The starting design was a 115-residue nanobody modelled against a DUF427 domain-containing protein.

Target sequence: MKAIWNNTIIADSNDIVEVEGNAYFPASAVKQEYLVESPTTSTCPWKGTARYYSLQVEGAENKDAAWYYPEPSQEAASIRGRVAFWKGVEIKE

Starting nanobody: QLQLVESGGGLVQAGGSMRLSCAASRNIYYYLMGWHRQAPGKQRELVAKILFSRTDYADSVKGRFTISRDNTKNTVYLQMNSLKVEDTAVYYCAANTYPQGIEYWGQGTQVTVSS

Structure prediction before any mutation:
């Protein structure tokens, strides 16, 4: 499974956890050169607090296009540190 | 994409019981599932929600309605007992996701409680 944005593979793995219809990639499968730390957070009522990355690819930016849970609830332990994508990031097999 | 299809609505006399079903096109284990209703001339309101073993109910239905699910059938139920005329509404099945906050909605099923 691949995460693609701006004609660029951002992440590629067959080790996916699916929660709420979101594909959660291993952190090691994400190309770090495209990630920019973001101060944005959000709180899920059952998973915990999400942190965000923006994507930067060849001068283009996709603000807050990726999220992860560094300290998820016990119910969401399976996605600890895994990265999911939205905001026009395409998920392909 | 999650598709939701409600069934089980119809006409029932006050004091009666009815069970609604919501069939999902995918596994619903990690979805916050809920029932909402909209009475004529009123805004849509949450009736009940379920996630894992946790349930919550609107005050107007506590003790009368029970939400449950069968994950092997990808189905959510609403058991409605001691029905009142005020329970007359279209009932919608919904699923929330995070961080999107996106709701998947069914088409709705009409429940009519006659006196």
């Amino acid at each position: 499974m691949k995460a693609i944005w701006n004609n660029t593979i951002i992440a590629d793995s067959n080790d996916i956890v699916e929660v709420e219809g979101n594909a959660y990639f291993p952190a090691s499968a994400v190309k770090q050169e495209y990630l920019v730390e973001s101060p944005t957070t959000s709180t899920c009522p059952w998973k915990g607090t999400a942190r965000y990355y923006s994507l930067q690819v060849e001068g283009a930016e996709n603000k807050d296009a990726a999220w992860y849970y560094p300290e998820p609830s016990q119910e969401a332990a399976s996605i600890r540190g895994r990265v999911a994508f939205w905001k026009g990031v395409e998920i392909k097999e | 994409q999650l598709q939701l299809v409600e069934s089980g609505g119809g006409l029932v006399q006050a004091g009666g019981s009815m069970r609604l079903s919501c069939a999902a096109s995918r596994n619903i284990y990690y979805y916050l599932m809920g029932w909402h209703r909209q009475a004529p001339g009123k805004q849509r309101e949450l009736v009940a929600k379920i996630l894992f073993s946790r349930t919550d109910y609107a005050d107007s239905v506590k003790g009368r309605f029970t939400i449950s699910r069968d994950n092997t059938k990808n189905t959510v139920y609403l058991q409605m007992n001691s029905l009142k005329v005020e329970d007359t509404a279209v009932y919608y099945c919904a699923a929330n996701t995070y961080p999107q906050g996106i709701e998947y909605w069914g088409q709705g099923t009409q429940v009519t409680v006659s006196s």

Residues are numbered sequentially along each chain, not by an antibody scheme. All three binding loops reached the target. In CDR1, R26 formed a salt bridge with target E18, Y30 lay against target V19 and W46, and Y31 rested on target E20 while hydrogen bonding to the backbone of G21. In CDR2, L51 and F52 met target W46, with F52 also touching E75.

In CDR3, T97 leaned on target E20, and Y98 sat against target C44 and P45, with backbone hydrogen bonds to E20 and K47. P99 nestled among the target's Y52, W67 and W86, while Q100 touched target W86 and hydrogen bonded to N22.

Each mutant was compared with the parent, meaning the best design up to that point. All structures and effects described here came from computation, not from experiments.

## Mutant 1: L51->F and P99->Y

Making L51->F in CDR2 and P99->Y in CDR3 sharply decreased predicted affinity. L51 had touched target W46, and P99 the target's Y52, W67 and W86. The mutant could not be placed reliably, so its contacts are unknown. Either new ring may have been too bulky, and losing proline may have loosened CDR3.

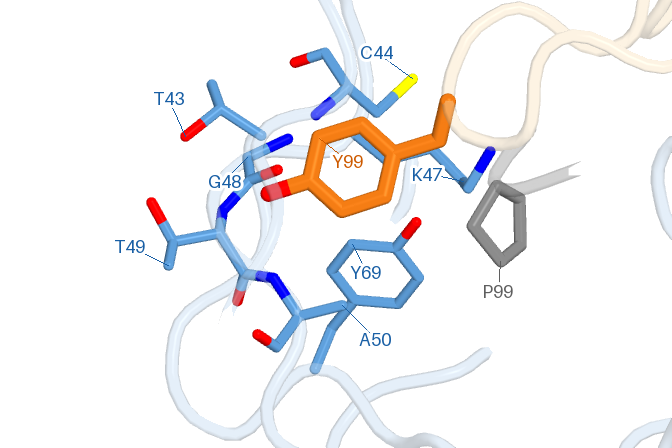
P99->Y laid onto the parent's pose, with the old side chain gray, the new one orange, and target residues including C44, K47 and Y69 blue. These views use one predicted model apiece and draw its polar contacts as dashes; the discussion ignores those that don't recur across predictions.

## Mutant 2: Y98->R

With Y98->R alone, the nanobody was predicted to bind far worse. The tyrosine had lain against target C44 and P45 and made backbone hydrogen bonds to E20 and K47. No dependable binding mode emerged with arginine, whose flexible, charged chain is probably a poor substitute for a flat ring here.

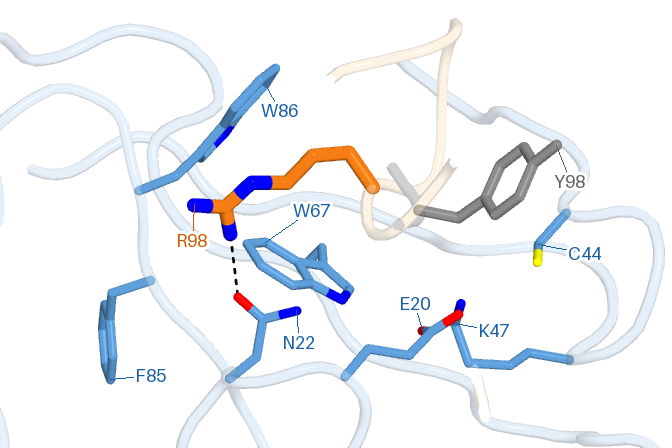
Y98->R with target residues including E20, C44, K47 and W67.

## Mutant 3: Y30->V and F52->L

The pair Y30->V and F52->L was expected to hurt binding badly. Both rings had flanked target W46, with Y30 also reaching target V19 and F52 reaching E75. The mutant's position was uncertain. Smaller aliphatic side chains may cover the tryptophan less well, though neither change was tested alone.

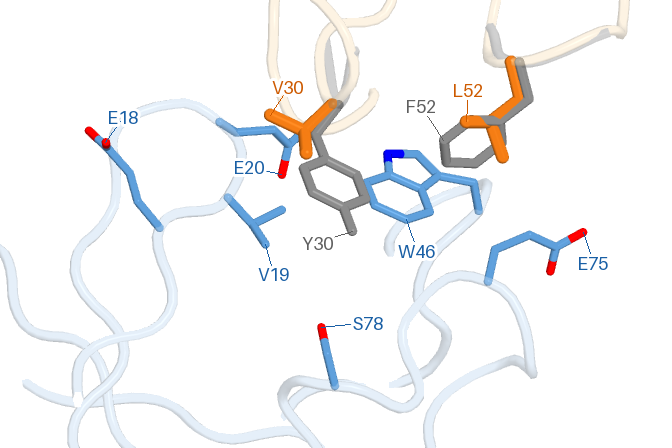
Y30->V and F52->L laid onto the parent's pose, near target V19, W46 and E75.

## Mutant 4: R54->V and Y98->N

Combining R54->V with Y98->N gave a mutant predicted to bind much more weakly. R54, in CDR2, had only grazed target W46 and E75, whereas Y98 had engaged target E20, C44, P45 and K47. That makes the lost tyrosine the likelier cause, but there was no trustworthy complex to inspect.

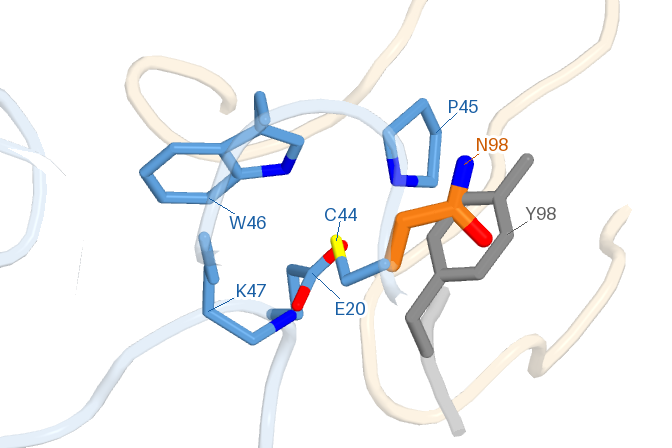
Y98->N laid onto the parent's pose, beside target E20, C44, P45 and K47.

## Mutant 5: Y30->F and Y98->N

Predicted affinity fell steeply with Y30->F and Y98->N.

Phenylalanine preserved the ring that had met target V19 and W46, while asparagine removed the one against target C44 and P45. The modelling again failed to settle on an arrangement. Since Y98->N was shared with the previous mutant, suspicion fell mainly on that change.

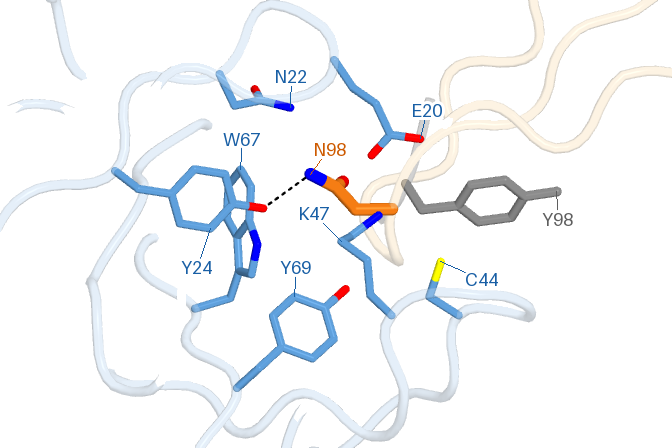
Y98->N amid target residues including E20, N22, C44 and K47.

## Mutant 6: L51->W and T97->F

Together, L51->W and T97->F were predicted to make binding far worse. Leucine had contacted target W46 and threonine target E20, and with large aromatics in their places the nanobody had no convincing fit. Crowding at either site is plausible, and phenylalanine would also be an unfavorable neighbor for a charged glutamate.

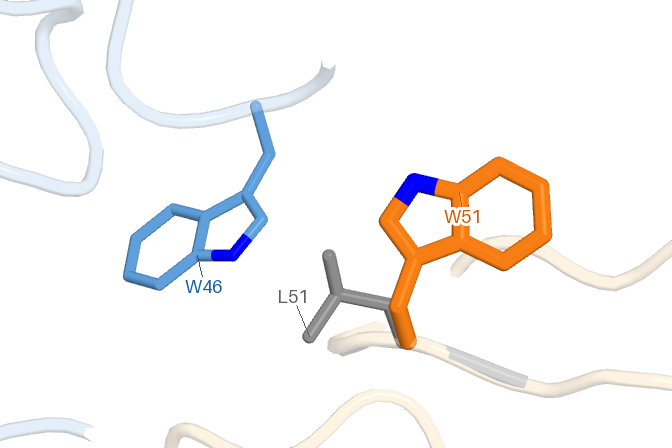
L51->W laid onto the parent's pose, next to target W46.

## Mutant 7: N96->E and Q100->T

The CDR3 changes N96->E and Q100->T increased predicted affinity. Position 96 only brushed target E20, before and after. T100 gave up glutamine's hydrogen bond to target N22 but touched W67 as well as W86, while binder P99 lost its contact with target W86.

Threonine's short, branched side chain carries a methyl group that may suit these tryptophans, although the gain cannot be assigned to either change alone. Both were carried forward in the new parent.

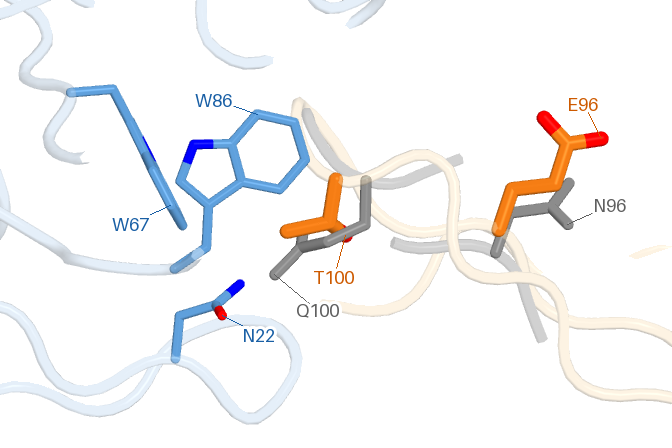
Q100->T and N96->E, with target N22, W67 and W86.

## Mutant 8: Y31->W and R54->E

A mutant carrying Y31->W and R54->E was predicted to bind far more weakly. W31 lay against target E20 and G21 but lacked tyrosine's hydrogen bond to the G21 backbone. In the new parent, R54 formed a salt bridge with target E75; E54 made no lasting contact and may have been repelled by the like charge. Binder Y98 also lost its backbone hydrogen bond to target E20.

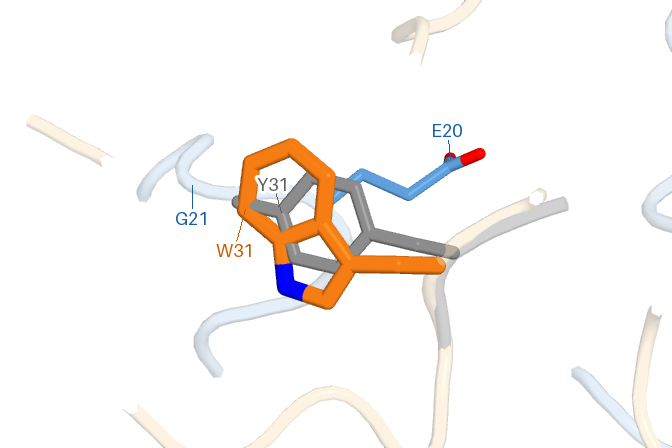
Y31->W beside target E20 and G21.

## Mutant 9: Y30->F and R54->S

Pairing Y30->F with R54->S was expected to hurt binding. F30 kept tyrosine's contacts with target V19 and W46, but the short, neutral serine could not replace the salt bridge to target E75. The contacts therefore pointed to position 54 as the likelier source of the loss.

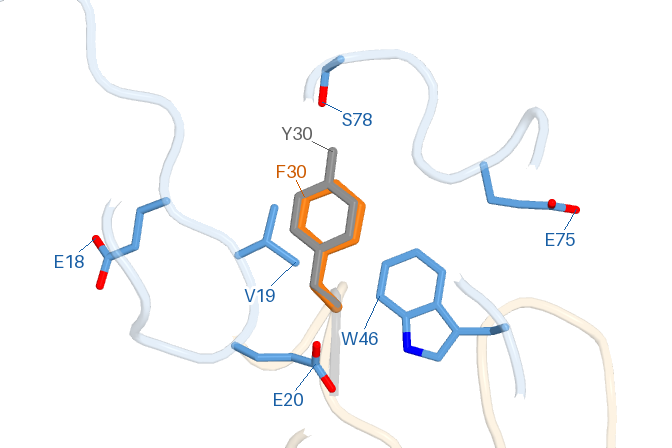
Y30->F with target residues including V19, W46 and E75.

## Mutant 10: R54->N and T100->Y

With R54->N and T100->Y, predicted affinity dropped a long way. Asparagine removed the charge that had paired with target E75, and tyrosine put a large ring where threonine had fitted against target W67 and W86. Either could have mattered, and the modelled complex was too uncertain to distinguish them.

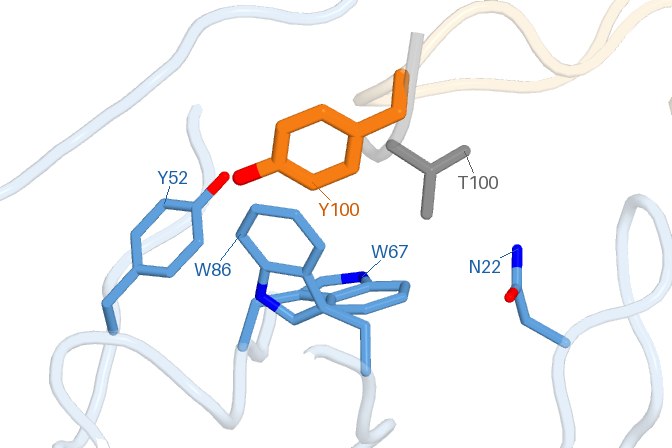
T100->Y among target N22, Y52, W67 and W86.

## Mutant 11: Y98->E

The single change Y98->E was predicted to weaken binding greatly. It removed the ring from target C44 and P45 and left the nanobody without a reliable placement. A negative charge near target E20 might be unwelcome, but positive arginine had also fared badly, so loss of the tyrosine is the simpler explanation.

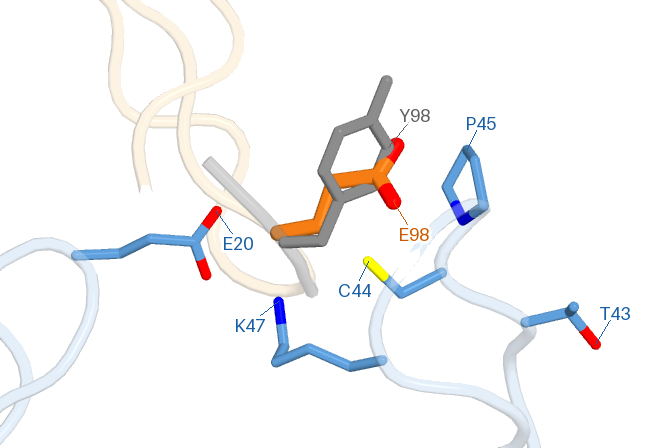
Y98->E near target E20, C44, P45 and K47.

## Mutant 12: R54->S

On its own, R54->S caused a large decrease in predicted affinity. The salt bridge to target E75 disappeared, and serine found no steady partner, suggesting that this parent relied on arginine's reach and charge. The same change had cost less alongside Y30->F in mutant 9, a hint that F30 was helpful.

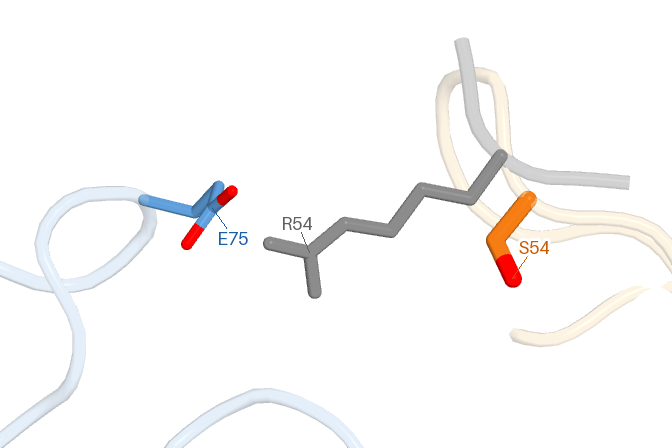
R54->S and target E75.

## Mutant 13: Y98->R

Y98->R, now made in the parent carrying E96 and T100, was again expected to hurt severely. Tyrosine had still been engaging target E20, C44, P45 and K47, and arginine again yielded no credible complex. The nearby CDR3 changes had apparently not made this position more tolerant.

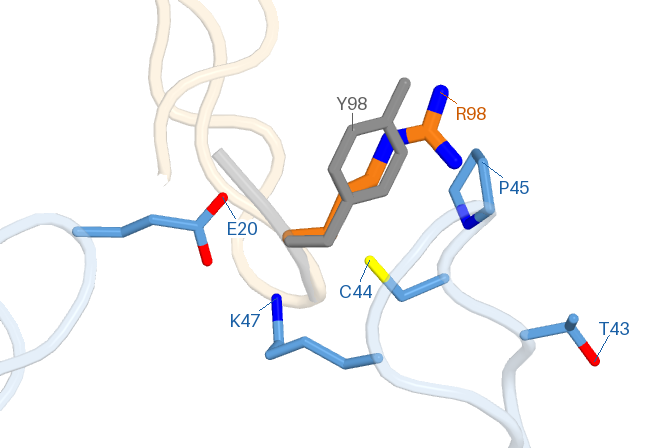
Y98->R beside target E20, C44, P45 and K47.

## Mutant 14: Y98->W and T100->Q

The mutant with Y98->W and T100->Q was predicted to bind worse. Tryptophan stayed against target C44 and P45 but lost the backbone hydrogen bonds to E20 and K47. Q100 regained its bond to target N22 and let go of W67, while binder P99 traded target Y52 for W86.

Unlike the earlier replacements at 98, this one left a well-defined complex. An aromatic ring may be enough to seat the loop, with tyrosine better suited to the hydrogen bonding.

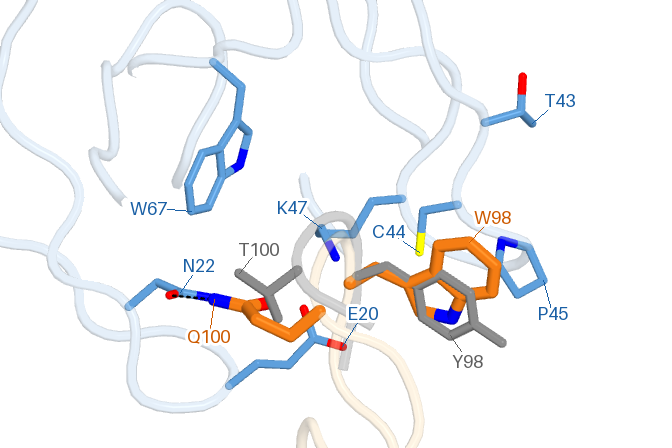
Y98->W and T100->Q, with target residues including N22, C44, P45 and W67.

## Mutant 15: Y30->F and E96->D

With Y30->F and E96->D, the nanobody was predicted to bind more tightly. F30 met target V19 and W46 as tyrosine had, and D96 remained at the fringe of target E20, so the contacts do not explain the gain. Dropping a hydroxyl beside nonpolar residues may have helped, in line with mutants 9 and 12, but D96 could also have contributed. This mutant became the parent.

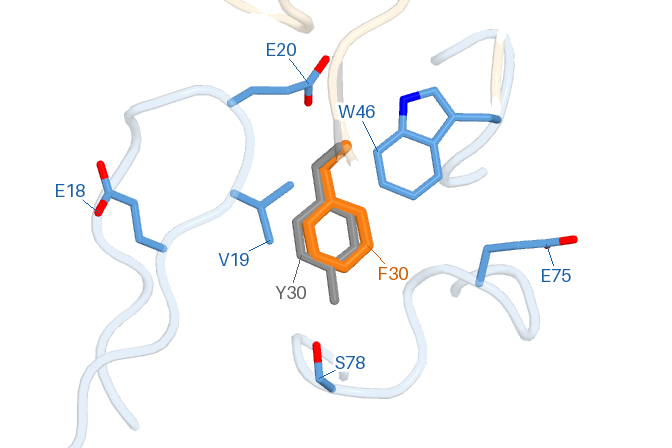
Y30->F near target V19, E20 and W46.

## Mutant 16: Y98->R and T100->Q

Introducing Y98->R with T100->Q decreased predicted affinity drastically. In the parent, Y98 had engaged target E20, C44, P45 and K47, and T100 had touched target W67 and W86. How the mutant would sit was unresolved. Y98->R alone had done the same in earlier parents and was probably sufficient here.

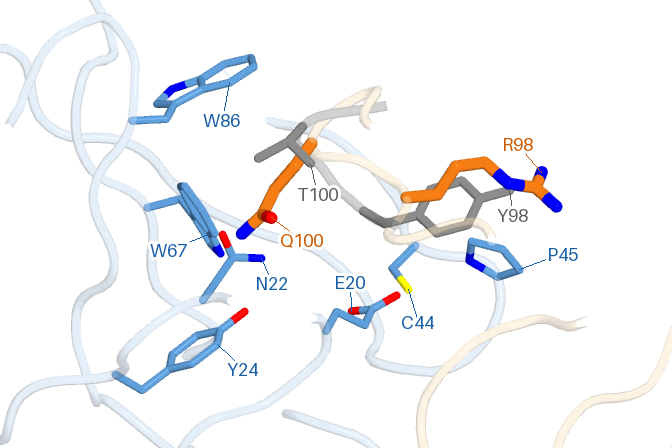
Y98->R and T100->Q laid onto the parent's pose, with target residues including C44, P45, W67 and W86.

## Mutant 17: T100->Q and G101->L

The changes T100->Q and G101->L were expected to hurt binding. Glutamine again exchanged contact with target W67 for a hydrogen bond to N22, and binder Y98 lost its backbone bond to target E20. Neither glycine nor leucine at 101 touched the target consistently, though replacing a flexible glycine could have altered the loop's shape.

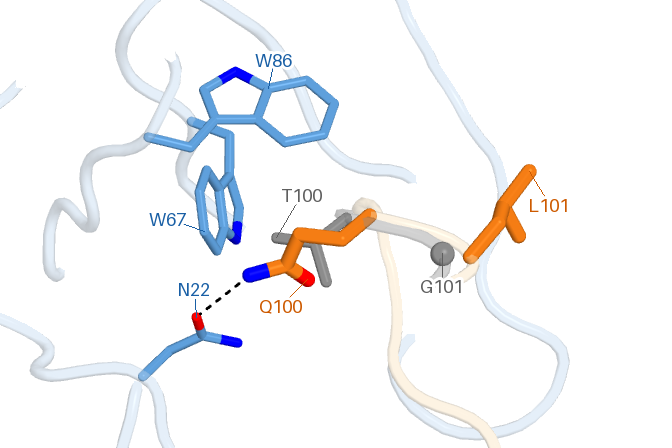
T100->Q and G101->L, with target N22, W67 and W86.

## Mutant 18: L51->I

The single change L51->I produced a large increase in predicted affinity. Both residues rested against target W46, so the contacts alone do not account for it. Isoleucine is the same size as leucine but branches closer to the backbone, which may have improved the fit to the tryptophan or steadied CDR2. I51 was kept in the new parent.

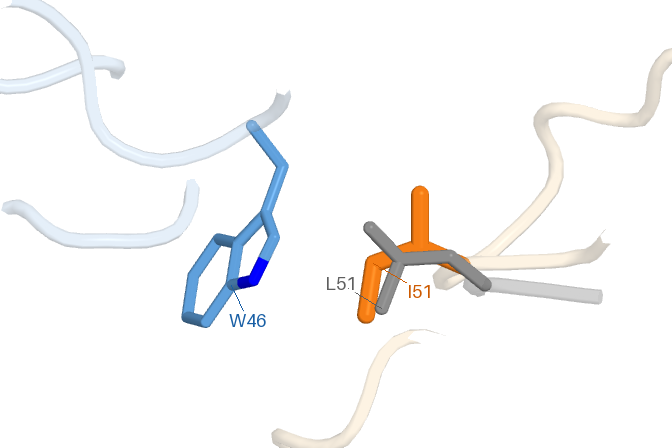
L51->I beside target W46.

## Mutant 19: F30->Y and I51->L

The reversions F30->Y and I51->L gave a mutant predicted to bind far worse. Position 30 still met target V19 and W46, and position 51 still met W46. Given mutant 18, the return to leucine probably explained much of the loss, a reminder that side chains with the same neighbors need not fit equally well.

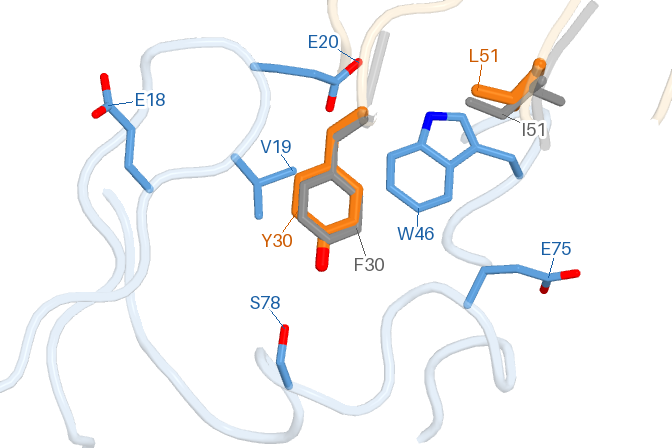
F30->Y and I51->L, with target residues including V19, W46 and E75.

## The final design

The best design was mutant 18, predicted to bind far better than the starting nanobody. It carried Y30->F, L51->I, N96->D (by way of E96) and Q100->T.

Final nanobody: QLQLVESGGGLVQAGGSMRLSCAASRNIYFYLMGWHRQAPGKQRELVAKIIFSRTDYADSVKGRFTISRDNTKNTVYLQMNSLKVEDTAVYYCAADTYPTGIEYWGQGTQVTVSS

Its interface was modelled with confidence. In this complex, binder L32 touched target P45 and binder R54 lay against target W46. The salt bridges seen earlier from R26 and R54 were not among its contacts.

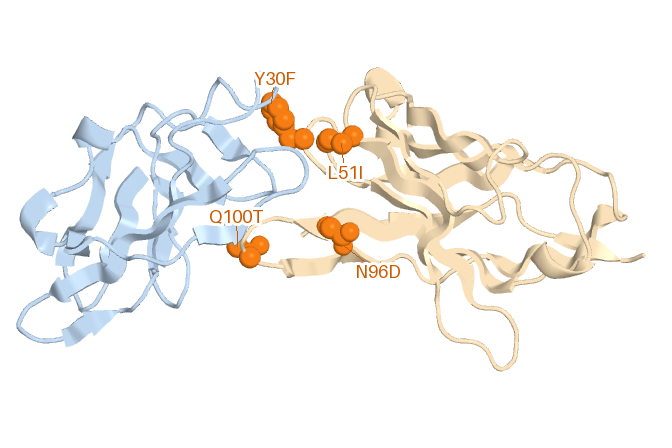
The whole final complex, with the target pale blue, the binder pale orange, and side chains that differ from the start as orange spheres.

## What this target wants from a binder

The predictions favor a close-fitting, nonpolar surround for target W46: phenylalanine at binder positions 30 and 52, and isoleucine at 51, the clearest single gain. They also favor arginine at 54, which can reach target E75 or lie along W46.

In CDR3, they favor tyrosine at 98, combining a ring against target C44 and P45 with backbone hydrogen bonds to E20 and K47. Compact P99 and T100 appear to suit the target's aromatic patch of Y52, W67 and W86. Binder Y31 and T97 cover target E20, with Y31 also bonding to the G21 backbone.

The clearest things to avoid are replacing Y98, especially with a charged residue, and shortening R54 to serine. Larger aromatics at 31, 51, 97, 99 or 100, smaller side chains at 30 and 52, and glutamine at 100 also accompanied weaker predicted binding, though only in paired changes, so those warnings are less certain.